Biochemist: The target is a bacterial YCII-related domain-containing protein: MTRPTFLYVLRLAANLQQDSAWTDRERGLVGAHFQYLKAATEAGQVLLAGRTNEPLDKTFGLVIFEADDESAARRFMEGDPAVKAGVMLATLHPYAVALKR

The starting nanobody, numbered sequentially along its chain, is: DVQLVESGGGLVQAGGSLRVSCAASGRTFVINAVGWFRQAPGKEREFVAAIRWYEGKTYYADSVKGRFTISRDSAKNTVYLQMNSLKPEDTAVYYCAADEAWMLVPGSAAKFYDYWGQGTQVTVSS

Structure prediction before any mutation:
Amino acid sequence: MTRPTFLYVLRLAANLQQDSAWTDRERGLVGAHFQYLKAATEAGQVLLAGRTNEPLDKTFGLVIFEADDESAARRFMEGDPAVKAGVMLATLHPYAVALKR
Amino acid sequence: DVQLVESGGGLVQAGGSLRVSCAASGRTFVINAVGWFRQAPGKEREFVAAIRWYEGKTYYADSVKGRFTISRDSAKNTVYLQMNSLKPEDTAVYYCAADEAWMLVPGSAAKFYDYWGQGTQVTVSS
């Protein structure tokens, strides 16, 4: 169980950084995003997922996960419904887990 | 497996005030937002108010703005709905609901809430 670890960082698309821009479509996509990560966490691929408790223009999410290589990691990140739909913008980073309890 | 329990409902005269409470227990760290909904006999369940659990931003239906206030006591995992200037048309069963999907902006549609309380009756007499 020593597959490489990756991190992707999520931020809201610029047009969604204010409450008035949100419709039930975006809420549904964030719901699908949550289910995507929940399933991956239950399967053991995602080690930790969360977001900061900050206003919409500052908040960001982190997903720490395992994948066989960078190509697989990018497919996983791009498979996230919020990333696919452009509700959230994501950047992918190779990651080292230095400390964990 | 969040549990929500409403309390504080009752009978009140028009123009009066009432506070209902929603106590959350279980895995409360997953809660992103808490909303209040109400359902009068023969009507659809309608959104009343919501609060974002961590930052405290509030949202209100137009029909209750200026009369109702939603708030949270984070130490007690409890959300309150203070209802002032009550009218007979506010008569309903009031439900609290919680969202765990980490929706950043709470929705007014019931389908976006994952956990529901059993409801508390509020009756406003004329």

Structural biologist: All structures and binding changes here come from computation, with nothing measured in the lab.

Biochemist: The first step is L to Y at position 104 in the binder's CDR3, where leucine rests against target L12, W22, R51 and L56. What happens?

Structural biologist: Predicted affinity increases, making this the reference. Tyrosine keeps those neighbours and also reaches target V30, T59 and M88, so its ring probably fills this largely hydrophobic pocket better.

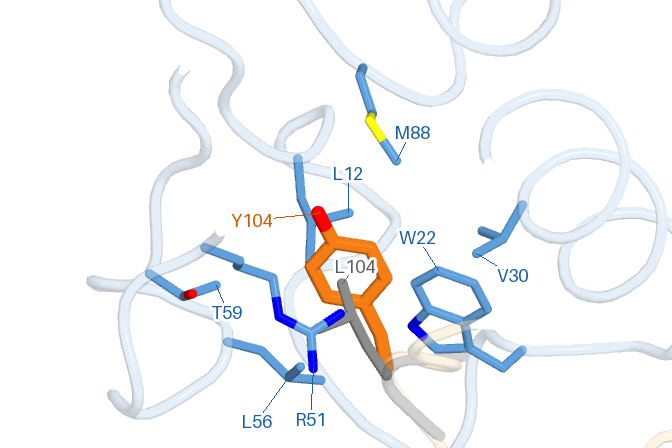
L to Y at position 104 among target L12, W22, V30 and M88, with the old side chain gray, the new one orange and target residues blue. Each close-up shows one of several predicted models, with close polar atoms joined by dashes; the text follows the consensus of the predictions, so the two can differ.

Biochemist: What about N to L at position 32 in CDR1, with A to S at 101 in CDR3? The asparagine hydrogen-bonds to target R51, and the alanine touches target F34.

Structural biologist: The ranking is essentially unchanged, so the reference stays. Serine still meets F34, while leucine only grazes target R51 and N53. The lost hydrogen bond may be dispensable, unless serine compensates.

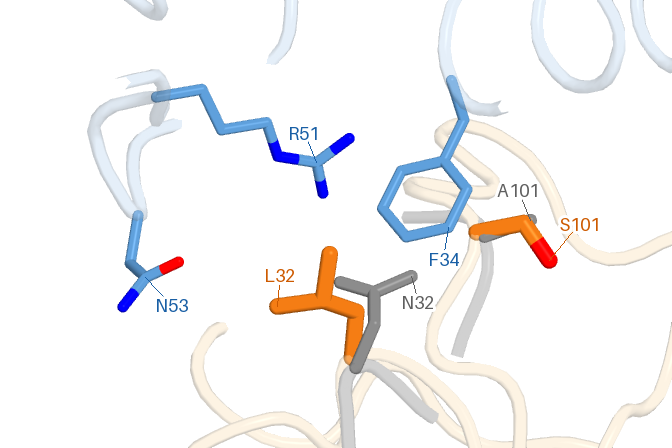
A to S at 101 and N to L at 32, with target F34, R51 and N53.

Biochemist: Next, Y to Q at position 104, in the pocket, and F to D at 112, a CDR3 ring lying against target D24 and R27?

Structural biologist: That is expected to reduce affinity greatly. The binder shifts, glutamine retains only target W22 and V30, and the aspartate sits near negatively charged D24. Lost packing and repulsion could both contribute.

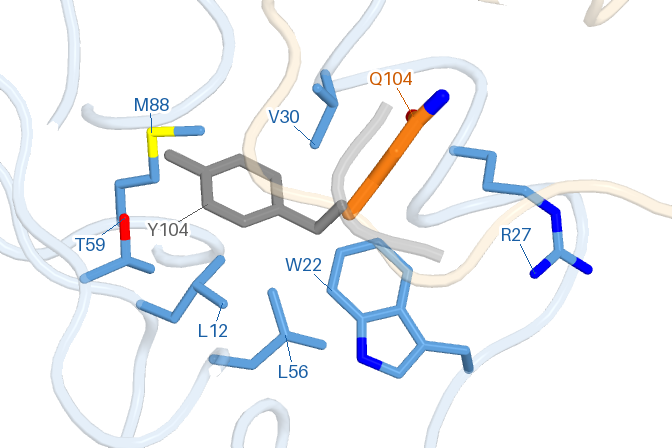
Y to Q at 104, with target L12, W22, V30 and M88.

Biochemist: And D to N at position 99 with E to Q at 100? In this part of CDR3, the aspartate has no stable partner on the target, and the glutamate touches target F34.

Structural biologist: The pair ranks higher and is carried forward. Neither amide makes a lasting target contact, but binder A101 gains a backbone hydrogen bond to target R51 as binder W102 loses one. Removing two negative charges may let the loop settle differently, though neither substitution can be credited alone.

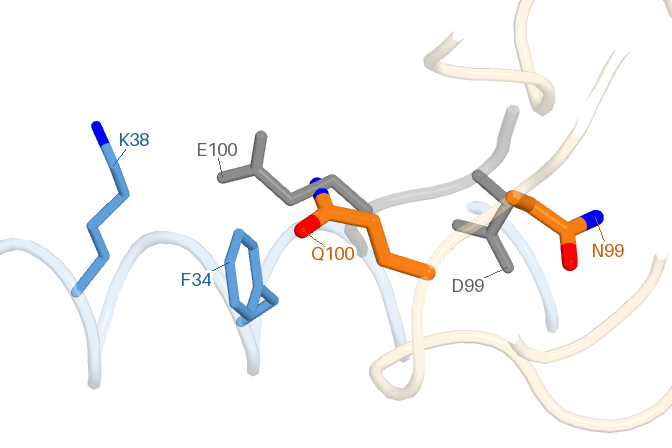
E to Q at 100 and D to N at 99, with target F34 and K38.

Biochemist: Take Y to W at position 104 and V to I at 105. Beside the pocket tyrosine, valine contacts target D19, W22 and L56, with a backbone hydrogen bond to target R27.

Structural biologist: The design is far inferior by the score. Both residues keep their partners, and tryptophan adds a hydrogen bond to target T59, so the contacts don't explain it. The combined bulk may be too much.

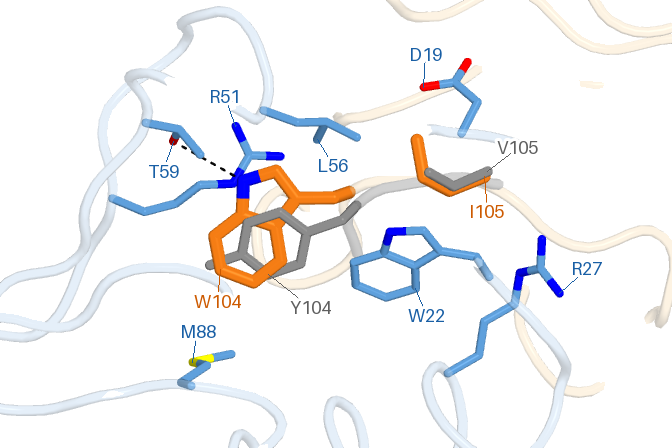
Y to W at 104 and V to I at 105, with target W22, R27, L56 and T59.

Biochemist: How does R to E at position 52 in CDR2 fare? That arginine lies near another positive charge, target R51.

Structural biologist: Predicted affinity decreases sharply. Glutamate finds no steady partner, the binder moves, and the backbone bond from binder A101 to R51 disappears. Arginine may help hold the loops in place despite the nearby charge.

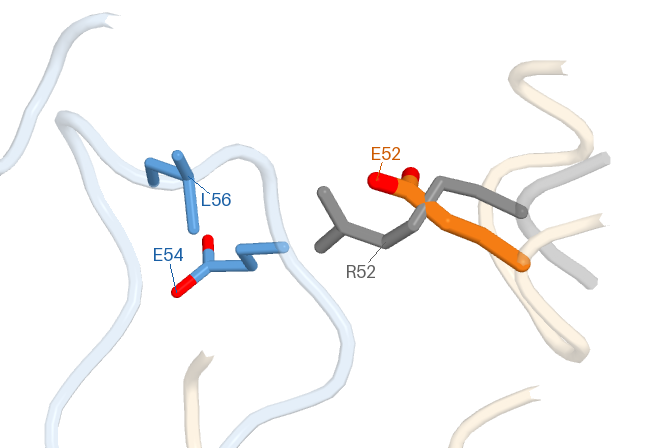
R to E at 52, with target E54 and L56.

Biochemist: What about Y back to L at position 104, where the ring spans the pocket from target W22 to M88?

Structural biologist: It ranks lower. Leucine reaches only target L12, W22 and R51, which agrees with the first step: tyrosine seems to fill the space more completely.

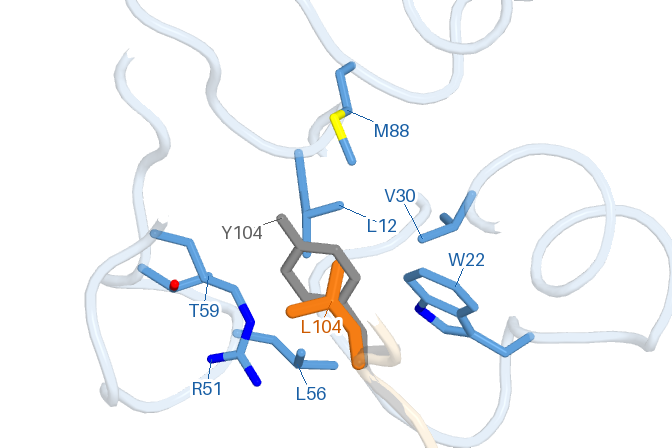
Y to L at 104, with target L12, W22, R51 and M88.

Biochemist: Then A to L at position 101, whose backbone bonds to target R51?

Structural biologist: This is expected to reduce affinity. Leucine leans on target G31 and F34, but neighbouring binder W102 loses target V30 and G31, and binder M103 loses its backbone bond to R51. The larger side chain probably displaces its neighbours.

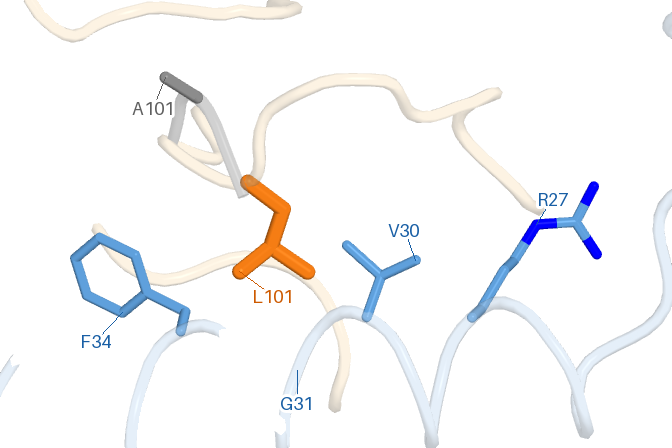
A to L at 101, with the old binder laid onto the new pose and target V30, G31 and F34 shown.

Biochemist: Now Y to A at position 59 in CDR2. The tyrosine touches target D19 and hydrogen-bonds to it.

Structural biologist: Predicted affinity holds steady, and the reference is kept. Alanine doesn't reach the target, but binder K57 forms a salt bridge with D19, perhaps making up the loss.

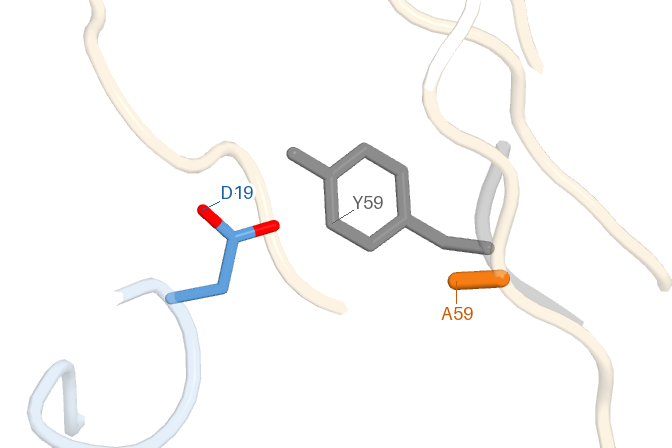
Y to A at 59, with target D19.

Biochemist: What of Y to E at position 54 in CDR2, with V to S at 105? Tyrosine rests on target N53, and valine on target D19, W22 and L56.

Structural biologist: That design is inferior by the score. Glutamate still meets N53, while serine hydrogen-bonds to D19 and target R27 but loses L56. Polar bonds may not replace valine's packing, although the glutamate could also be responsible.

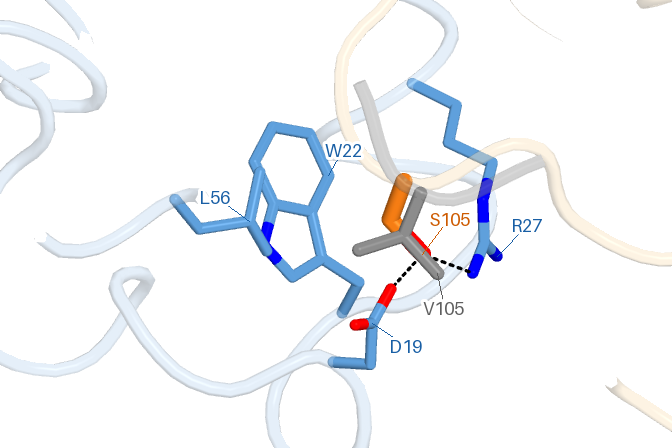
V to S at 105, with target D19, W22, R27 and L56.

Biochemist: And G to D at position 107, a CDR3 glycine that just brushes target R27?

Structural biologist: It ranks much lower. Aspartate forms a salt bridge with R27, but binder M103 loses its contact with that arginine, and binder V105 its backbone bond to it. The added side chain likely disrupts how the loop cradles R27.

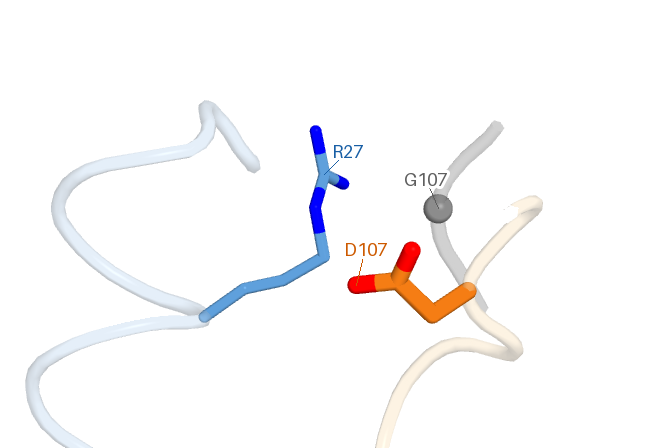
G to D at 107, with target R27.

Biochemist: Consider N to V at position 32, which bonds to target R51, with Y to R at 104 in the pocket.

Structural biologist: Predicted affinity decreases steeply. The binder shifts and valine scarcely reaches R51. Arginine lies against target W22, R27 and V30, giving up L12, L56 and M88. A charge probably suits this pocket poorly, though the valine may share the cost.

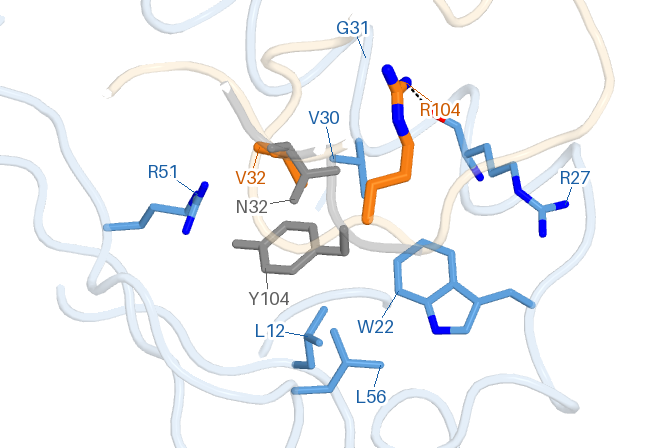
Y to R at 104 and N to V at 32, with target W22, R27, V30 and R51.

Biochemist: What does V to L at position 105 do alone? Valine sits against target D19, W22 and L56, its backbone bonded to target R27.

Structural biologist: It is expected to reduce affinity substantially. Leucine keeps the three packing partners, but the backbone bond goes, as does binder M103's contact with R27. This spot seems to fit valine's compact shape closely.

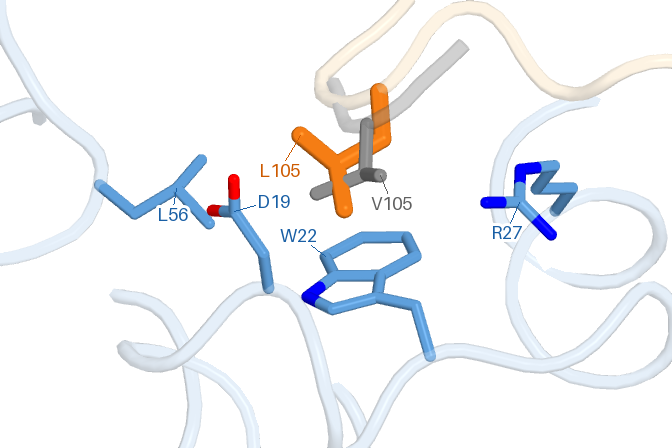
V to L at 105, with target D19, W22, R27 and L56.

Biochemist: How about F to D at position 29 in CDR1 and A to E at 110 in CDR3? Neither old residue has a lasting target contact.

Structural biologist: The pair is superior by the score and becomes the reference. Aspartate only skims target N53, and glutamate has no steady partner, so the contacts offer no clear explanation.

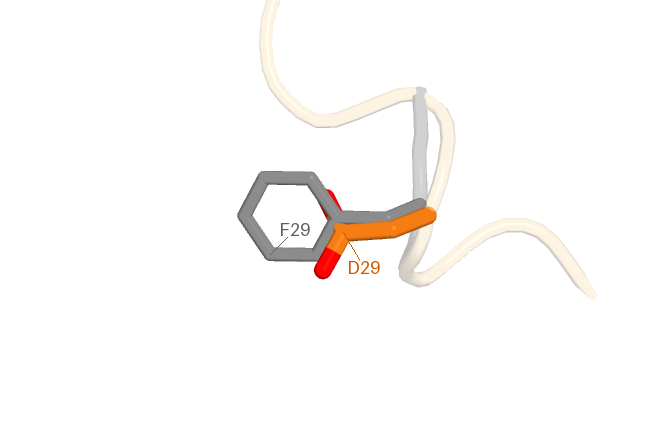
F to D at 29, with no target residue close enough to be drawn.

Biochemist: Next is M to D at position 103. Methionine lies along target R27, with a backbone bond to target R51.

Structural biologist: Predicted affinity decreases. The backbone bond survives, but aspartate loses the R27 contact and forms no salt bridge. Methionine's long, nonpolar chain probably makes the better partner for arginine's stalk.

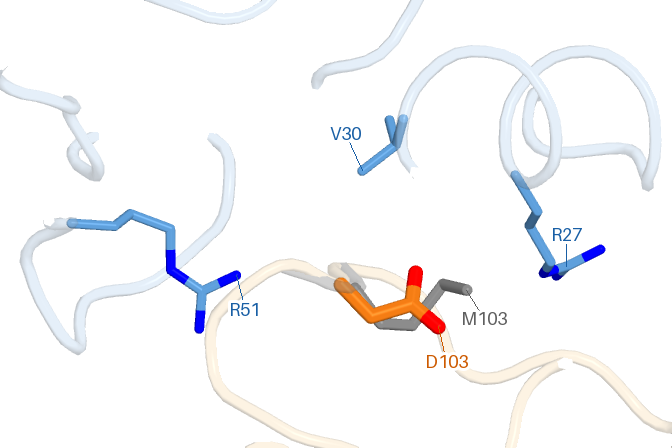
M to D at 103, with target R27, V30 and R51.

Biochemist: And Y to D at position 104, in the pocket, with P to L at 106, which only grazes target R27?

Structural biologist: That ranks far lower. Aspartate trades all the pocket packing for a salt bridge with R27, and leucine remains peripheral. The vacated pocket is a likely cause, though losing proline's rigidity may matter too.

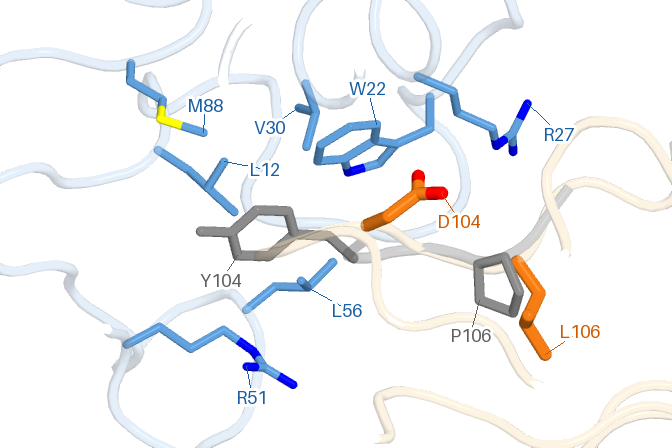
Y to D at 104 and P to L at 106, with target W22, R27 and M88.

Biochemist: What follows from N to D at position 32, the partner of target R51, with the pocket's Y to N at 104?

Structural biologist: The combination is inferior by the score. Aspartate makes a salt bridge with R51, but asparagine touches only target V30, and binder A101 and M103 lose their backbone bonds to R51. Either substitution could contribute.

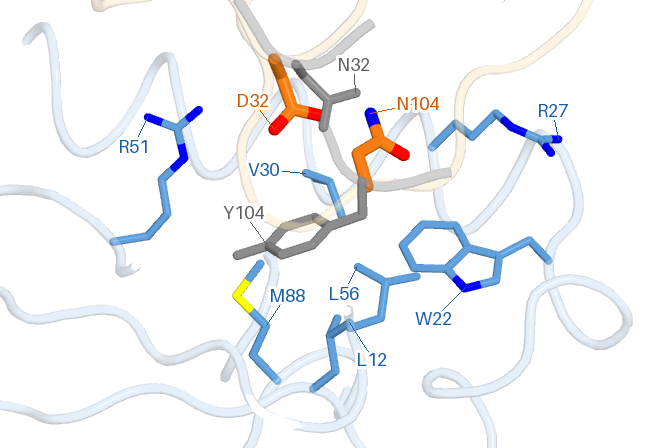
Y to N at 104 and N to D at 32, with target W22, V30 and R51.

Biochemist: And N to D at position 32 alone, replacing the residue hydrogen-bonded to target R51?

Structural biologist: It is expected to reduce affinity. The salt bridge forms again, so the previous decline can't be assigned solely to position 104. Stripping water from the charge may cost more than the pairing returns.

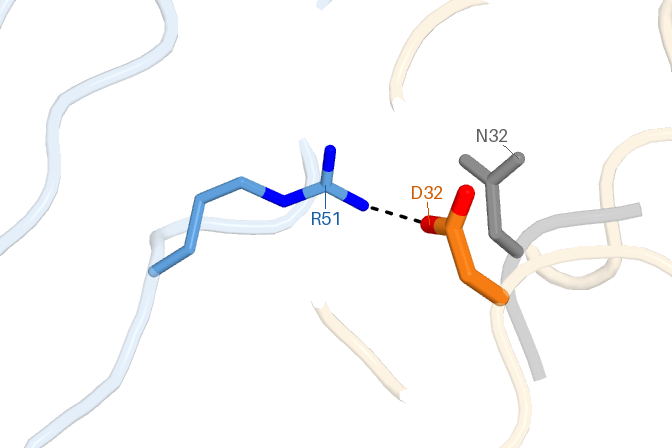
N to D at 32, with target R51.

Biochemist: Which design is best overall?

Structural biologist: The one with F to D at 29, D to N at 99, E to Q at 100, L to Y at 104 and A to E at 110. It ranks far higher than the start, with a confidently predicted interface: DVQLVESGGGLVQAGGSLRVSCAASGRTDVINAVGWFRQAPGKEREFVAAIRWYEGKTYYADSVKGRFTISRDSAKNTVYLQMNSLKPEDTAVYYCAANQAWMYVPGSAEKFYDYWGQGTQVTVSS

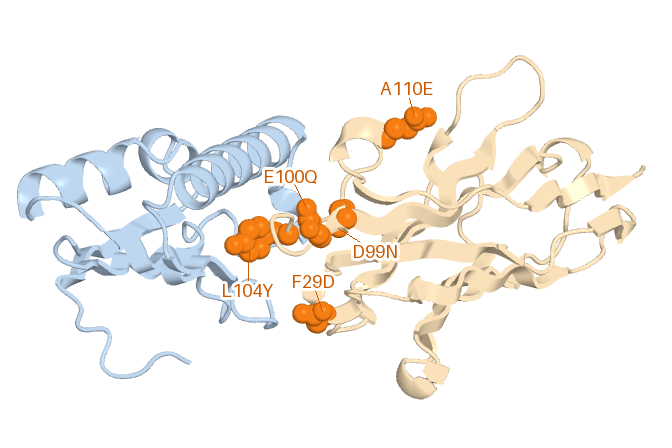
The final complex, with the target pale blue, the binder pale orange and side chains that differ from the start as orange spheres.

Biochemist: So what does this target want from a binder?

Structural biologist: The predictions favor an interface carried by CDR3. Position 104 does best with tyrosine, filling the pocket around target L12, W22, V30, L56 and M88. Beside it, they favor compact valine at 105, methionine at 103 against target R27, a small residue at 101 and glycine at 107, which together appear to support backbone bonds to target R27 and R51. Binder W102 covers target V30, G31 and F34, and binder F112 rests on target D24 and R27, though neither was varied alone.

They also favor keeping binder R52 and a neutral residue at 32, along with the amide pair at 99 and 100 and the acidic pair at 29 and 110. Binder Y59 appears replaceable. They disfavor extra bulk at 101 or 105, abandoning the pocket, and placing acids right beside the target's arginines: every design that gained a salt bridge to R27 or R51 ranks lower.